# Side-chain swaps in a nanobody against RsbS

The target is RsbS, a negative regulator of sigma-B from Actinomycetes.

Target sequence: MVEVGGVLVATLGDELDDAEALAFQHDVAARVVRERVRGVLLDISALEVVDSFISKVIGDTASVVRVLGARVAVVGMRPAVAITLVELGLPLAGVTTALTLDHGMRALTRPGDGAGLPPVGDGAARGPGTP

Starting nanobody, numbered sequentially along the chain: QVQLQESGGGLVQAGGSLRLSCAASGTISNIERMGWYRQAPGKEREFVATIRVSGGKDYADSVKGRFTISRDNAKNTVYLQMNSLKPEDTAVYYCAVNLNFRSPDDDAFDYWGQGTQVTVSS

This is the structural model for those sequences.
């Protein structure tokens, strides 16, 4: 995982076993708190196929990041993966998505757009905001 | 309904290799997880390996590094490559599948094969 401009870029690897997939979720959450990042980009471009387990890990990771007070976007989703998520009933509701890492980065770092980044110690990160 | 057909069992000397196959057929929309279990005479059935449709693999410690699980999603077939076989690997090997999402802590399988015998002589 790499931090750029206060945004954590976390890449979900292909063919992770159950323990590795759950460890990814915990590692992202720990890094968000430790480094006090303002946003997370979940890069899933390595995934060719998803199943219900991996789909749940992606969604839960995004939800954990939001509960911790950071913004989140999923980037690099392949068309076949998107179709599978819809078919499984796991469309990542409430999660910002972007076609490219650059678009995701811009979506998370724009001032006053898309629920501006939380100030330290301010409950506004959990209140009404963008979208 | 799903039917499972195992093949590839047999007799082999210690240190040898075998490759098991299990084809799933019938009314199949999605097989989330496929796996192998084994049961030696007088013992309880034990986990060997599983693989998710996305390619994530899990192994029992006793076979890790010697056995490799794989699957062909287009054929609904799971394979178990068994190398460096030991007499302790002697058992009936069962194929199992789950069609639906299961939590990581739920090892229950929806369908089971009839099993194939693997015998490793010393």
């Amino acid at each position: 995982m790499v931090e750029v401009g206060g945004v954590l870029v976390a890449t979900l690897g292909d063919e992770l076993d159950d323990a590795e997939a759950l460890a990814f979720q915990h590692d992202v959450a720990a890094r968000v708190v430790r480094e006090r990042v303002r946003g997370v980009l979940l890069d899933i471009s390595a995934l060719e196929v998803v199943d219900s387990f991996i789909s749940k890990v992606i969604g839960d990771t995004a939800s954990v990041v939001r509960v911790l007070g950071a913004r989140v976007a999923v980037v690099g989703m392949r068309p076949a993966v998107a179709i599978t998520l819809v078919e499984l009933g796991l469309p990542l509701a409430g999660v910002t998505t972007a076609l490219t890492l650059d678009h995701g980065m811009r979506a998370l770092t724009r001032p006053g757009d898309g629920a501006g980044l939380p100030p330290v110690g301010d409950g506004a990160a959990r209140g009404p905001g963008t979208p | 309904q799903v039917q499972l057909q195992e093949s590839g069992g047999g007799l082999v000397q210690a240190g040898g290799s075998l490759r098991l196959s299990c084809a799933a057929s019938g009314t199949i929309s999605n097989i989330e997880r496929m796996g192998w279990y084994r049961q030696a005479p007088g013992k309880e059935r034990e986990f060997v390996a599983t693989i998710r449709v996305s390619g994530g693999k899990d192994y029992a410690d006793s076979v890790k590094g010697r056995f490799t699980i794989s699957r062909d999603n287009a054929k609904n077939t799971v394979y178990l490559q068994m190398n460096s076989l030991k007499p302790e690997d002697t058992a009936v090997y069962y194929c199992a599948v789950n069609l639906n999402f299961r939590s990581p802590d739920d090892d229950a399988f929806d369908y089971w094969g009839q099993g194939t015998q693997v015998t490793v002589s010393s």

All structures and binding effects here are computed predictions that await experimental testing.

## R33L

Binder R33, in CDR1, forms a salt bridge with target D18. With leucine in its place, the mutant scores far below the starting design. No reliable complex is predicted, possibly because a hydrocarbon side chain cannot balance the aspartate's charge.

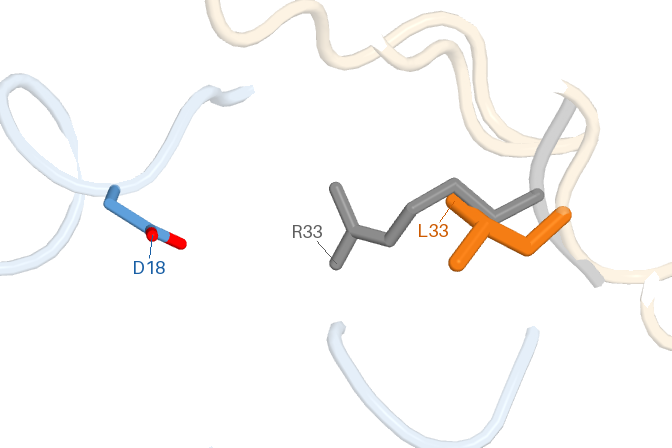
R33L beside target D18, with the old side chain gray, the new one orange and target residues blue. Here and below, any dashes link polar atoms that lie close in one sampled model; some don't hold up in repeat predictions, and the text doesn't count them.

## K57S

This swap puts serine at binder K57, a CDR2 residue that pairs with target E15. The result is a much poorer predicted binder than the start. Its placement is uncertain, but a short, neutral serine presumably cannot replace the salt bridge.

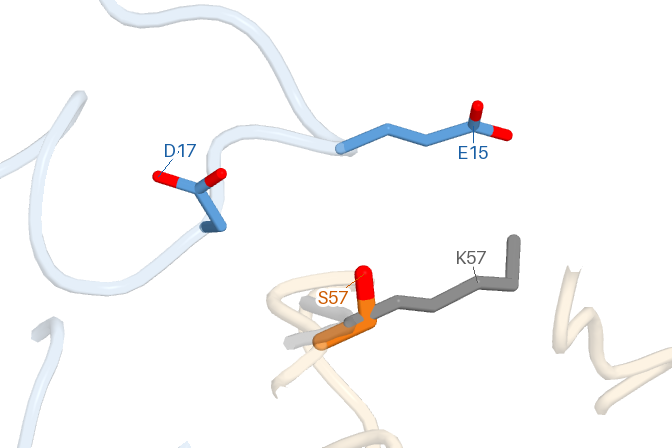
K57S with target E15 and D17.

## R52L

Leucine replaces binder R52 in CDR2. The arginine forms salt bridges with target D18 and D51, hydrogen-bonds to the L16 backbone and rests against D51, F53 and I54. The swap is computed to be highly unfavorable relative to the start, and leaves no dependable binding geometry. Leucine offers nonpolar surface, but likely falls short without arginine's reach, charge and hydrogen-bond donors.

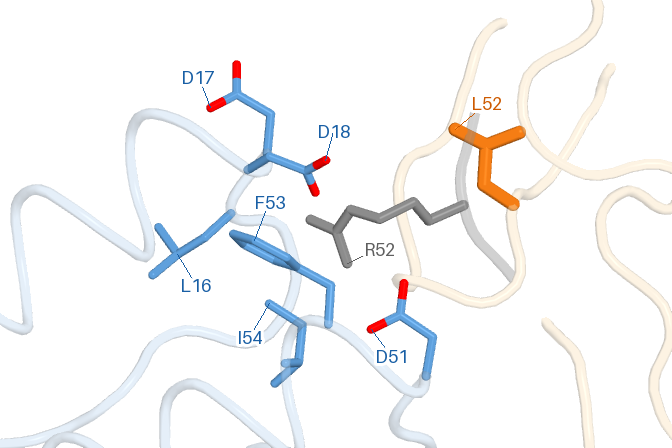
R52L among target L16, D17, D18, D51, F53 and I54.

## K57L

Binder K57, the partner of target E15, now becomes leucine. By the score, this mutant is far inferior to the start, and it cannot be placed with confidence. Since both a small polar residue and a larger nonpolar one fare badly, lysine's positive charge seems to be what matters.

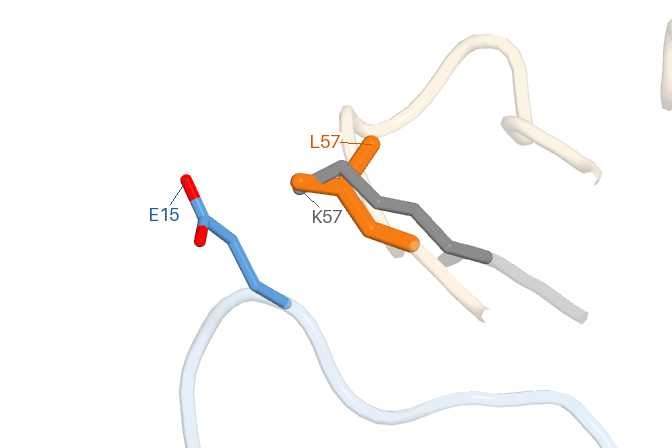
K57L beside target E15.

## F101D

In CDR3, binder F101 lies against target S52, F53 and K56. Aspartate here scores far below the starting design and gives no settled complex. An acid could in principle pair with target K56, but losing the ring's nonpolar surface probably costs more.

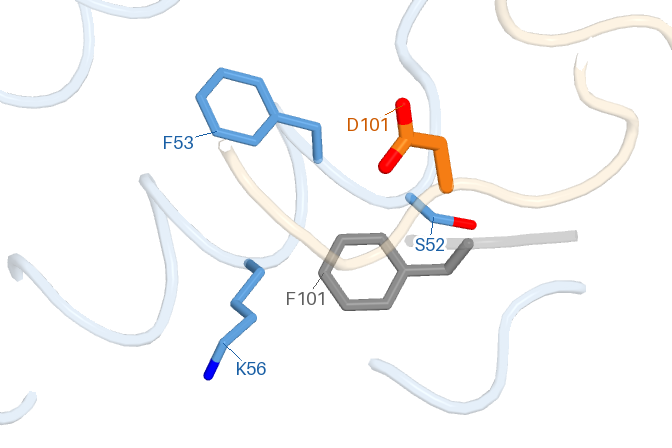
F101D with target S52, F53 and K56.

## R52Q

Glutamine takes the place of binder R52, which bridges target D18 and D51. This is a much poorer predicted binder, so the start remains the running best. The mutant's orientation on the target is unresolved. Glutamine can donate hydrogen bonds, which suggests that polarity is insufficient without arginine's charge or length.

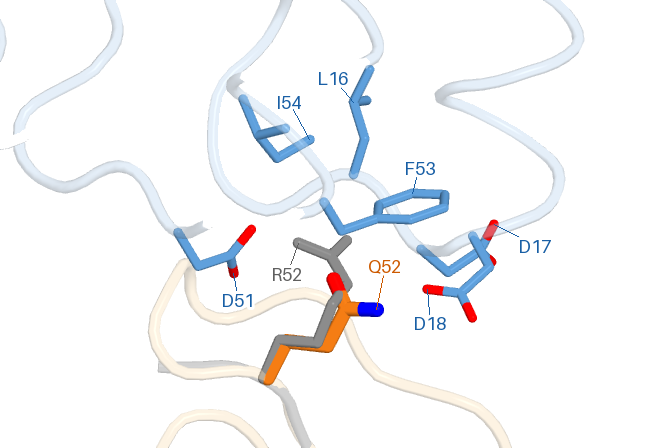
R52Q overlaid on the earlier design's pose, with target L16, D17, D18, D51, F53 and I54.

## N30R

Binder N30 in CDR1, which has no consistent target contact, becomes arginine. The mutant scores above the start and becomes the running best. R30 hydrogen-bonds to the backbone of target V50, probably because the longer side chain reaches a carbonyl that asparagine cannot.

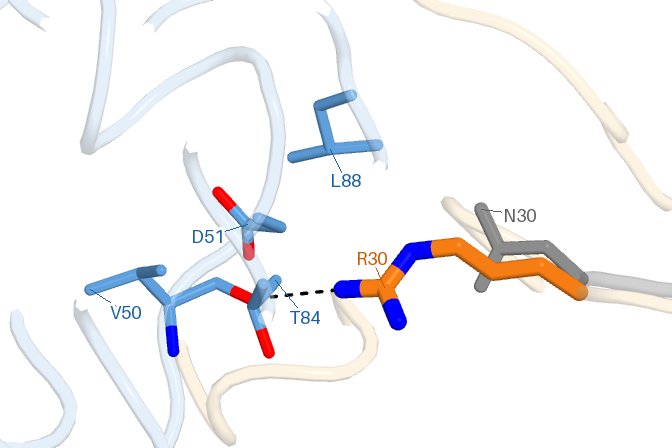
N30R with target V50, D51, T84 and L88.

## S54V

Binder S54 in CDR2 sits against target V50 and D51, hydrogen-bonding to D51 through both backbone and side chain. Swapping it for valine is computed to be strongly unfavorable against the N30R running best. No trustworthy arrangement emerges. Valine lacks the hydroxyl, and its branched shape may also crowd the target loop.

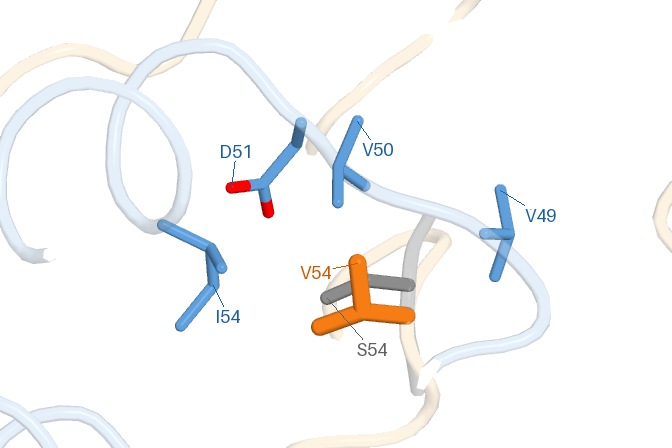
S54V with target V49, V50, D51 and I54.

## V53D

Aspartate replaces binder V53, a CDR2 residue in contact with target D51. The mutant is far inferior to the running best by the score. Its binding mode is undefined, but repulsion between the new carboxylate and target D51 is a plausible cause.

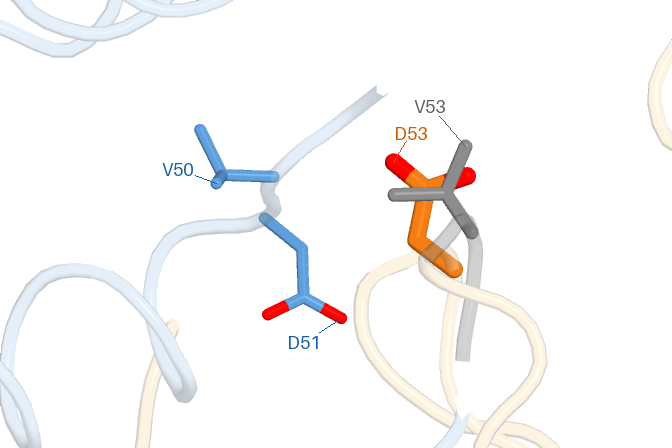
V53D beside target V50 and D51.

## R33N

Binder R33, paired with target D18, is changed to asparagine. This mutant scores far below the running best.

N33 makes no lasting target contact. Binder R52 also loses its salt bridge to target D51 and its contact with I54, while binder S54 parts from target V50. New contacts from binder R30 to target L88 and binder V53 to target V49 evidently do not compensate. Together with R33L, this suggests that R33 supports the neighboring CDR2 contacts as well as supplying charge.

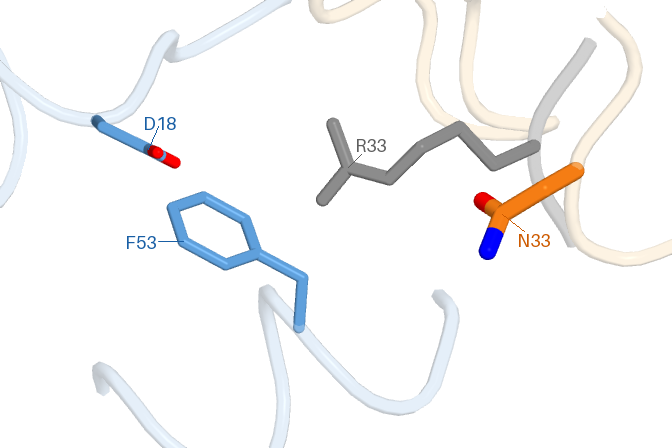
R33N with target D18 and F53.

## R30G

Glycine replaces binder R30, which hydrogen-bonds to the backbone of target V50. The outcome is a much poorer predicted binder than the running best. G30 has no stable contact with the target, although binder S54 gains one with target V49. The lost hydrogen bond likely contributes, and glycine may additionally loosen CDR1.

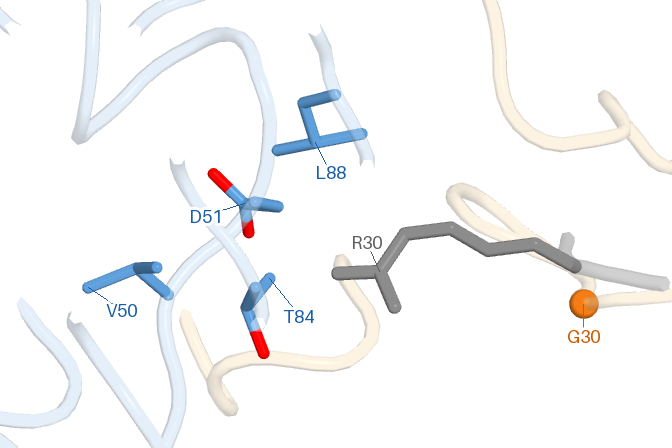
R30G with target V50, D51, T84 and L88.

## S54K

Lysine is introduced at binder S54, which touches target V50 and hydrogen-bonds to D51. The swap is computed to be very unfavorable, and N30R stays the running best. The partners adopt no convincing arrangement. Although lysine's charge complements target D51, this result and S54V imply a tight site suited to a small hydroxyl side chain.

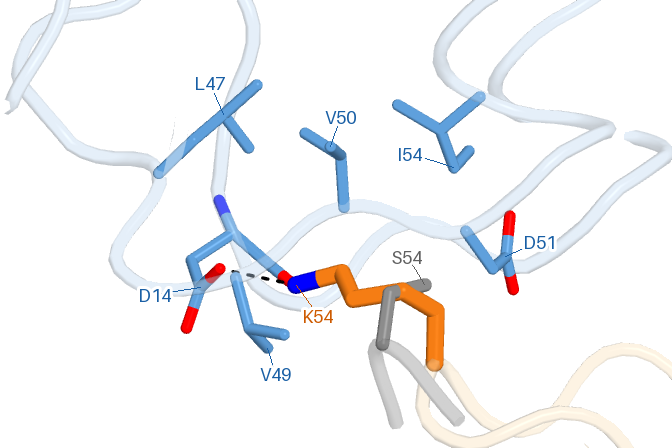
S54K among target D14, L47, V49, V50, D51 and I54.

## S103G

Binder S103 in CDR3 has no persistent target contact and is reduced to glycine. The mutant is superior by the score, making N30R/S103G the running best.

G103 only grazes target F53, but its neighbors gain contacts. Binder F101 now meets target D18 and forms a backbone-to-backbone hydrogen bond with target F53, and binder P104 settles against target L22. Binder E32 is also no longer close to the like-charged target D51. In exchange, binder R33 loses its salt bridge to target D18, and binder S54 its backbone hydrogen bond to target D51. Glycine's backbone freedom may let CDR3 seat more closely, outweighing those losses.

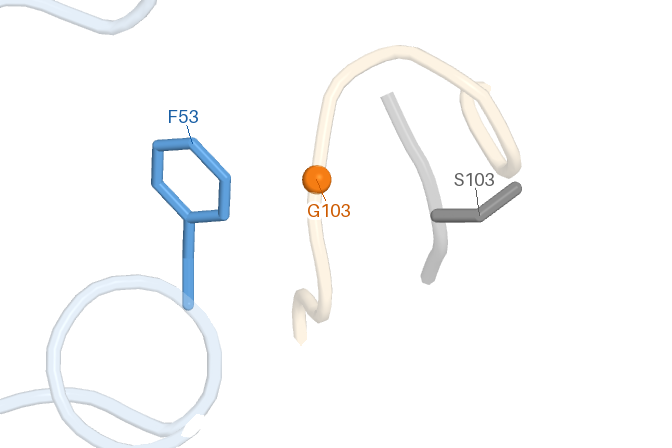
S103G beside target F53.

## N100R

Arginine replaces binder N100, a CDR3 residue that brushes target S52 and L88. This gives a better predicted binder, and N30R/N100R/S103G is carried forward as the running best. R100 lies against target L88. With no new salt bridge apparent, the gain may come from arginine's long aliphatic stem covering the leucine.

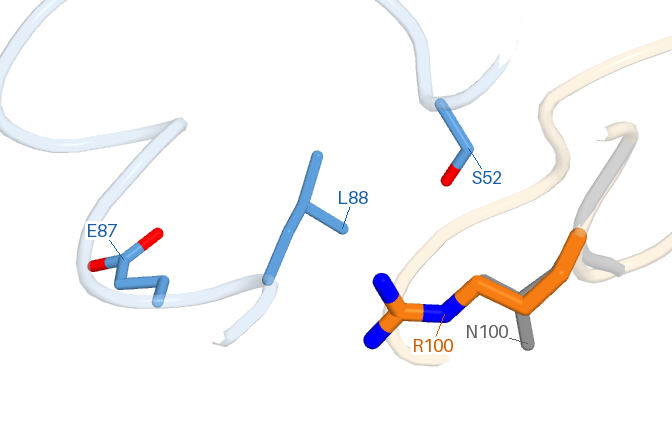
N100R with target S52, E87 and L88.

## F101Y

Binder F101 now contacts target D18 and F53 and shares a backbone hydrogen bond with F53. Tyrosine here scores about level with the running best and is not adopted. Y101 keeps those contacts and adds a hydrogen bond to target D18, which may only repay the cost of taking the polar groups out of water.

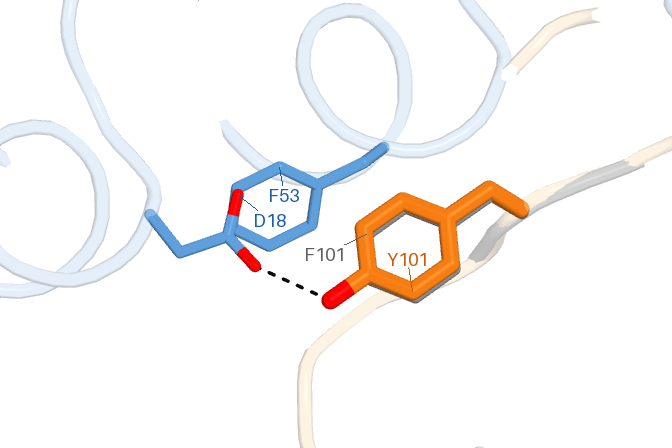
F101Y with target D18 and F53.

## R102N

Binder R102 in CDR3, in marginal contact with target S52, F53 and K56, becomes asparagine. The swap is computed to be roughly neutral, so the running best keeps arginine. N102 skims the same residues, suggesting that neither side chain contributes much.

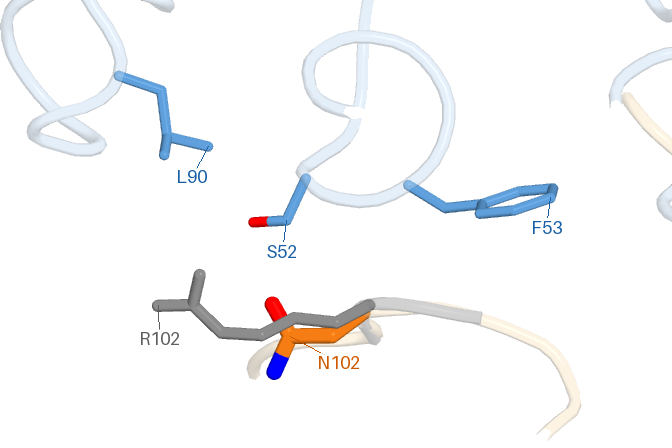
R102N with target S52, F53 and L90.

## F101L

Leucine replaces binder F101, removing the ring from a residue that rests against target D18 and F53. The mutant scores below the running best and is not kept.

L101 makes only glancing contact with target D51, S52 and F53, and the backbone hydrogen bond to F53 disappears. Binder P104 loses contact with target D18, although binder S54 regains its backbone bond to target D51. Since tyrosine is tolerated and both leucine and aspartate are unfavorable, an aromatic ring probably helps hold CDR3 in place.

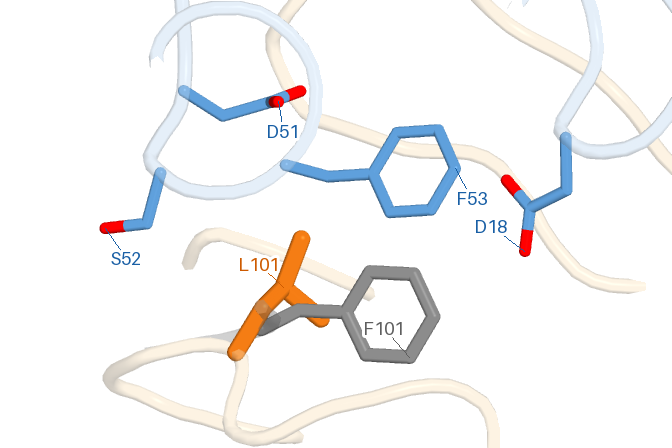
F101L with target D18, D51, S52 and F53.

## N30R/N100R/S103G

The overall best design carries N30R/N100R/S103G. It scores far above the start, and its interface is predicted with confidence.

Final sequence: QVQLQESGGGLVQAGGSLRLSCAASGTISRIERMGWYRQAPGKEREFVATIRVSGGKDYADSVKGRFTISRDNAKNTVYLQMNSLKPEDTAVYYCAVNLRFRGPDDDAFDYWGQGTQVTVSS

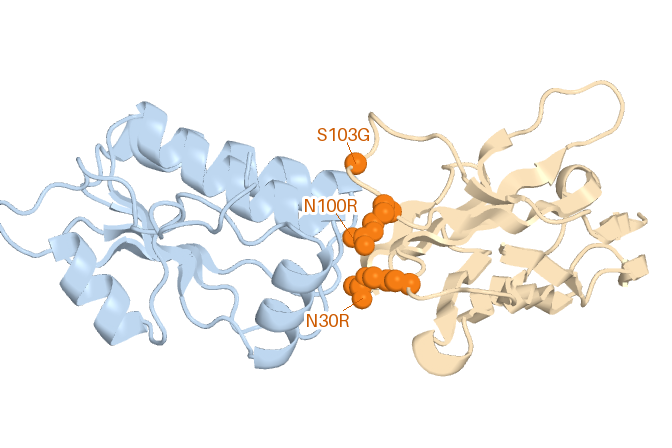
The whole final complex, with the target pale blue, the binder pale orange and the side chains changed by N30R/N100R/S103G as orange spheres.

## What RsbS wants from a binder

The predictions favor positive charge facing the target's acidic residues. Binder R52 is central, linking target D18 and D51 while contacting F53 and I54. Beside it, the preference is for a nonpolar binder V53 against target V49 and D51, and a small hydroxyl at binder S54 to bond with D51. Binder R33 and K57 are also favored over the neutral replacements tried, though neither holds a steady target contact in the final complex. Binder E32 and D58 hydrogen-bond to target S52 and the D18 backbone, respectively, but no swap tests them.

In CDR3, the predictions favor an aromatic residue at binder position 101 against target D18 and F53, and glycine at 103, next to the proline that contacts target L22. Position 102 accepts either arginine or asparagine. Every gain comes from a position that had little or no contact, including the arginines at binder positions 30 and 100 that reach the target's V50 backbone and L88.

The changes to avoid, by these predictions, are neutralizing binder R33, R52 or K57, placing an acid at 53, enlarging 54, shortening R30 and removing the ring at 101.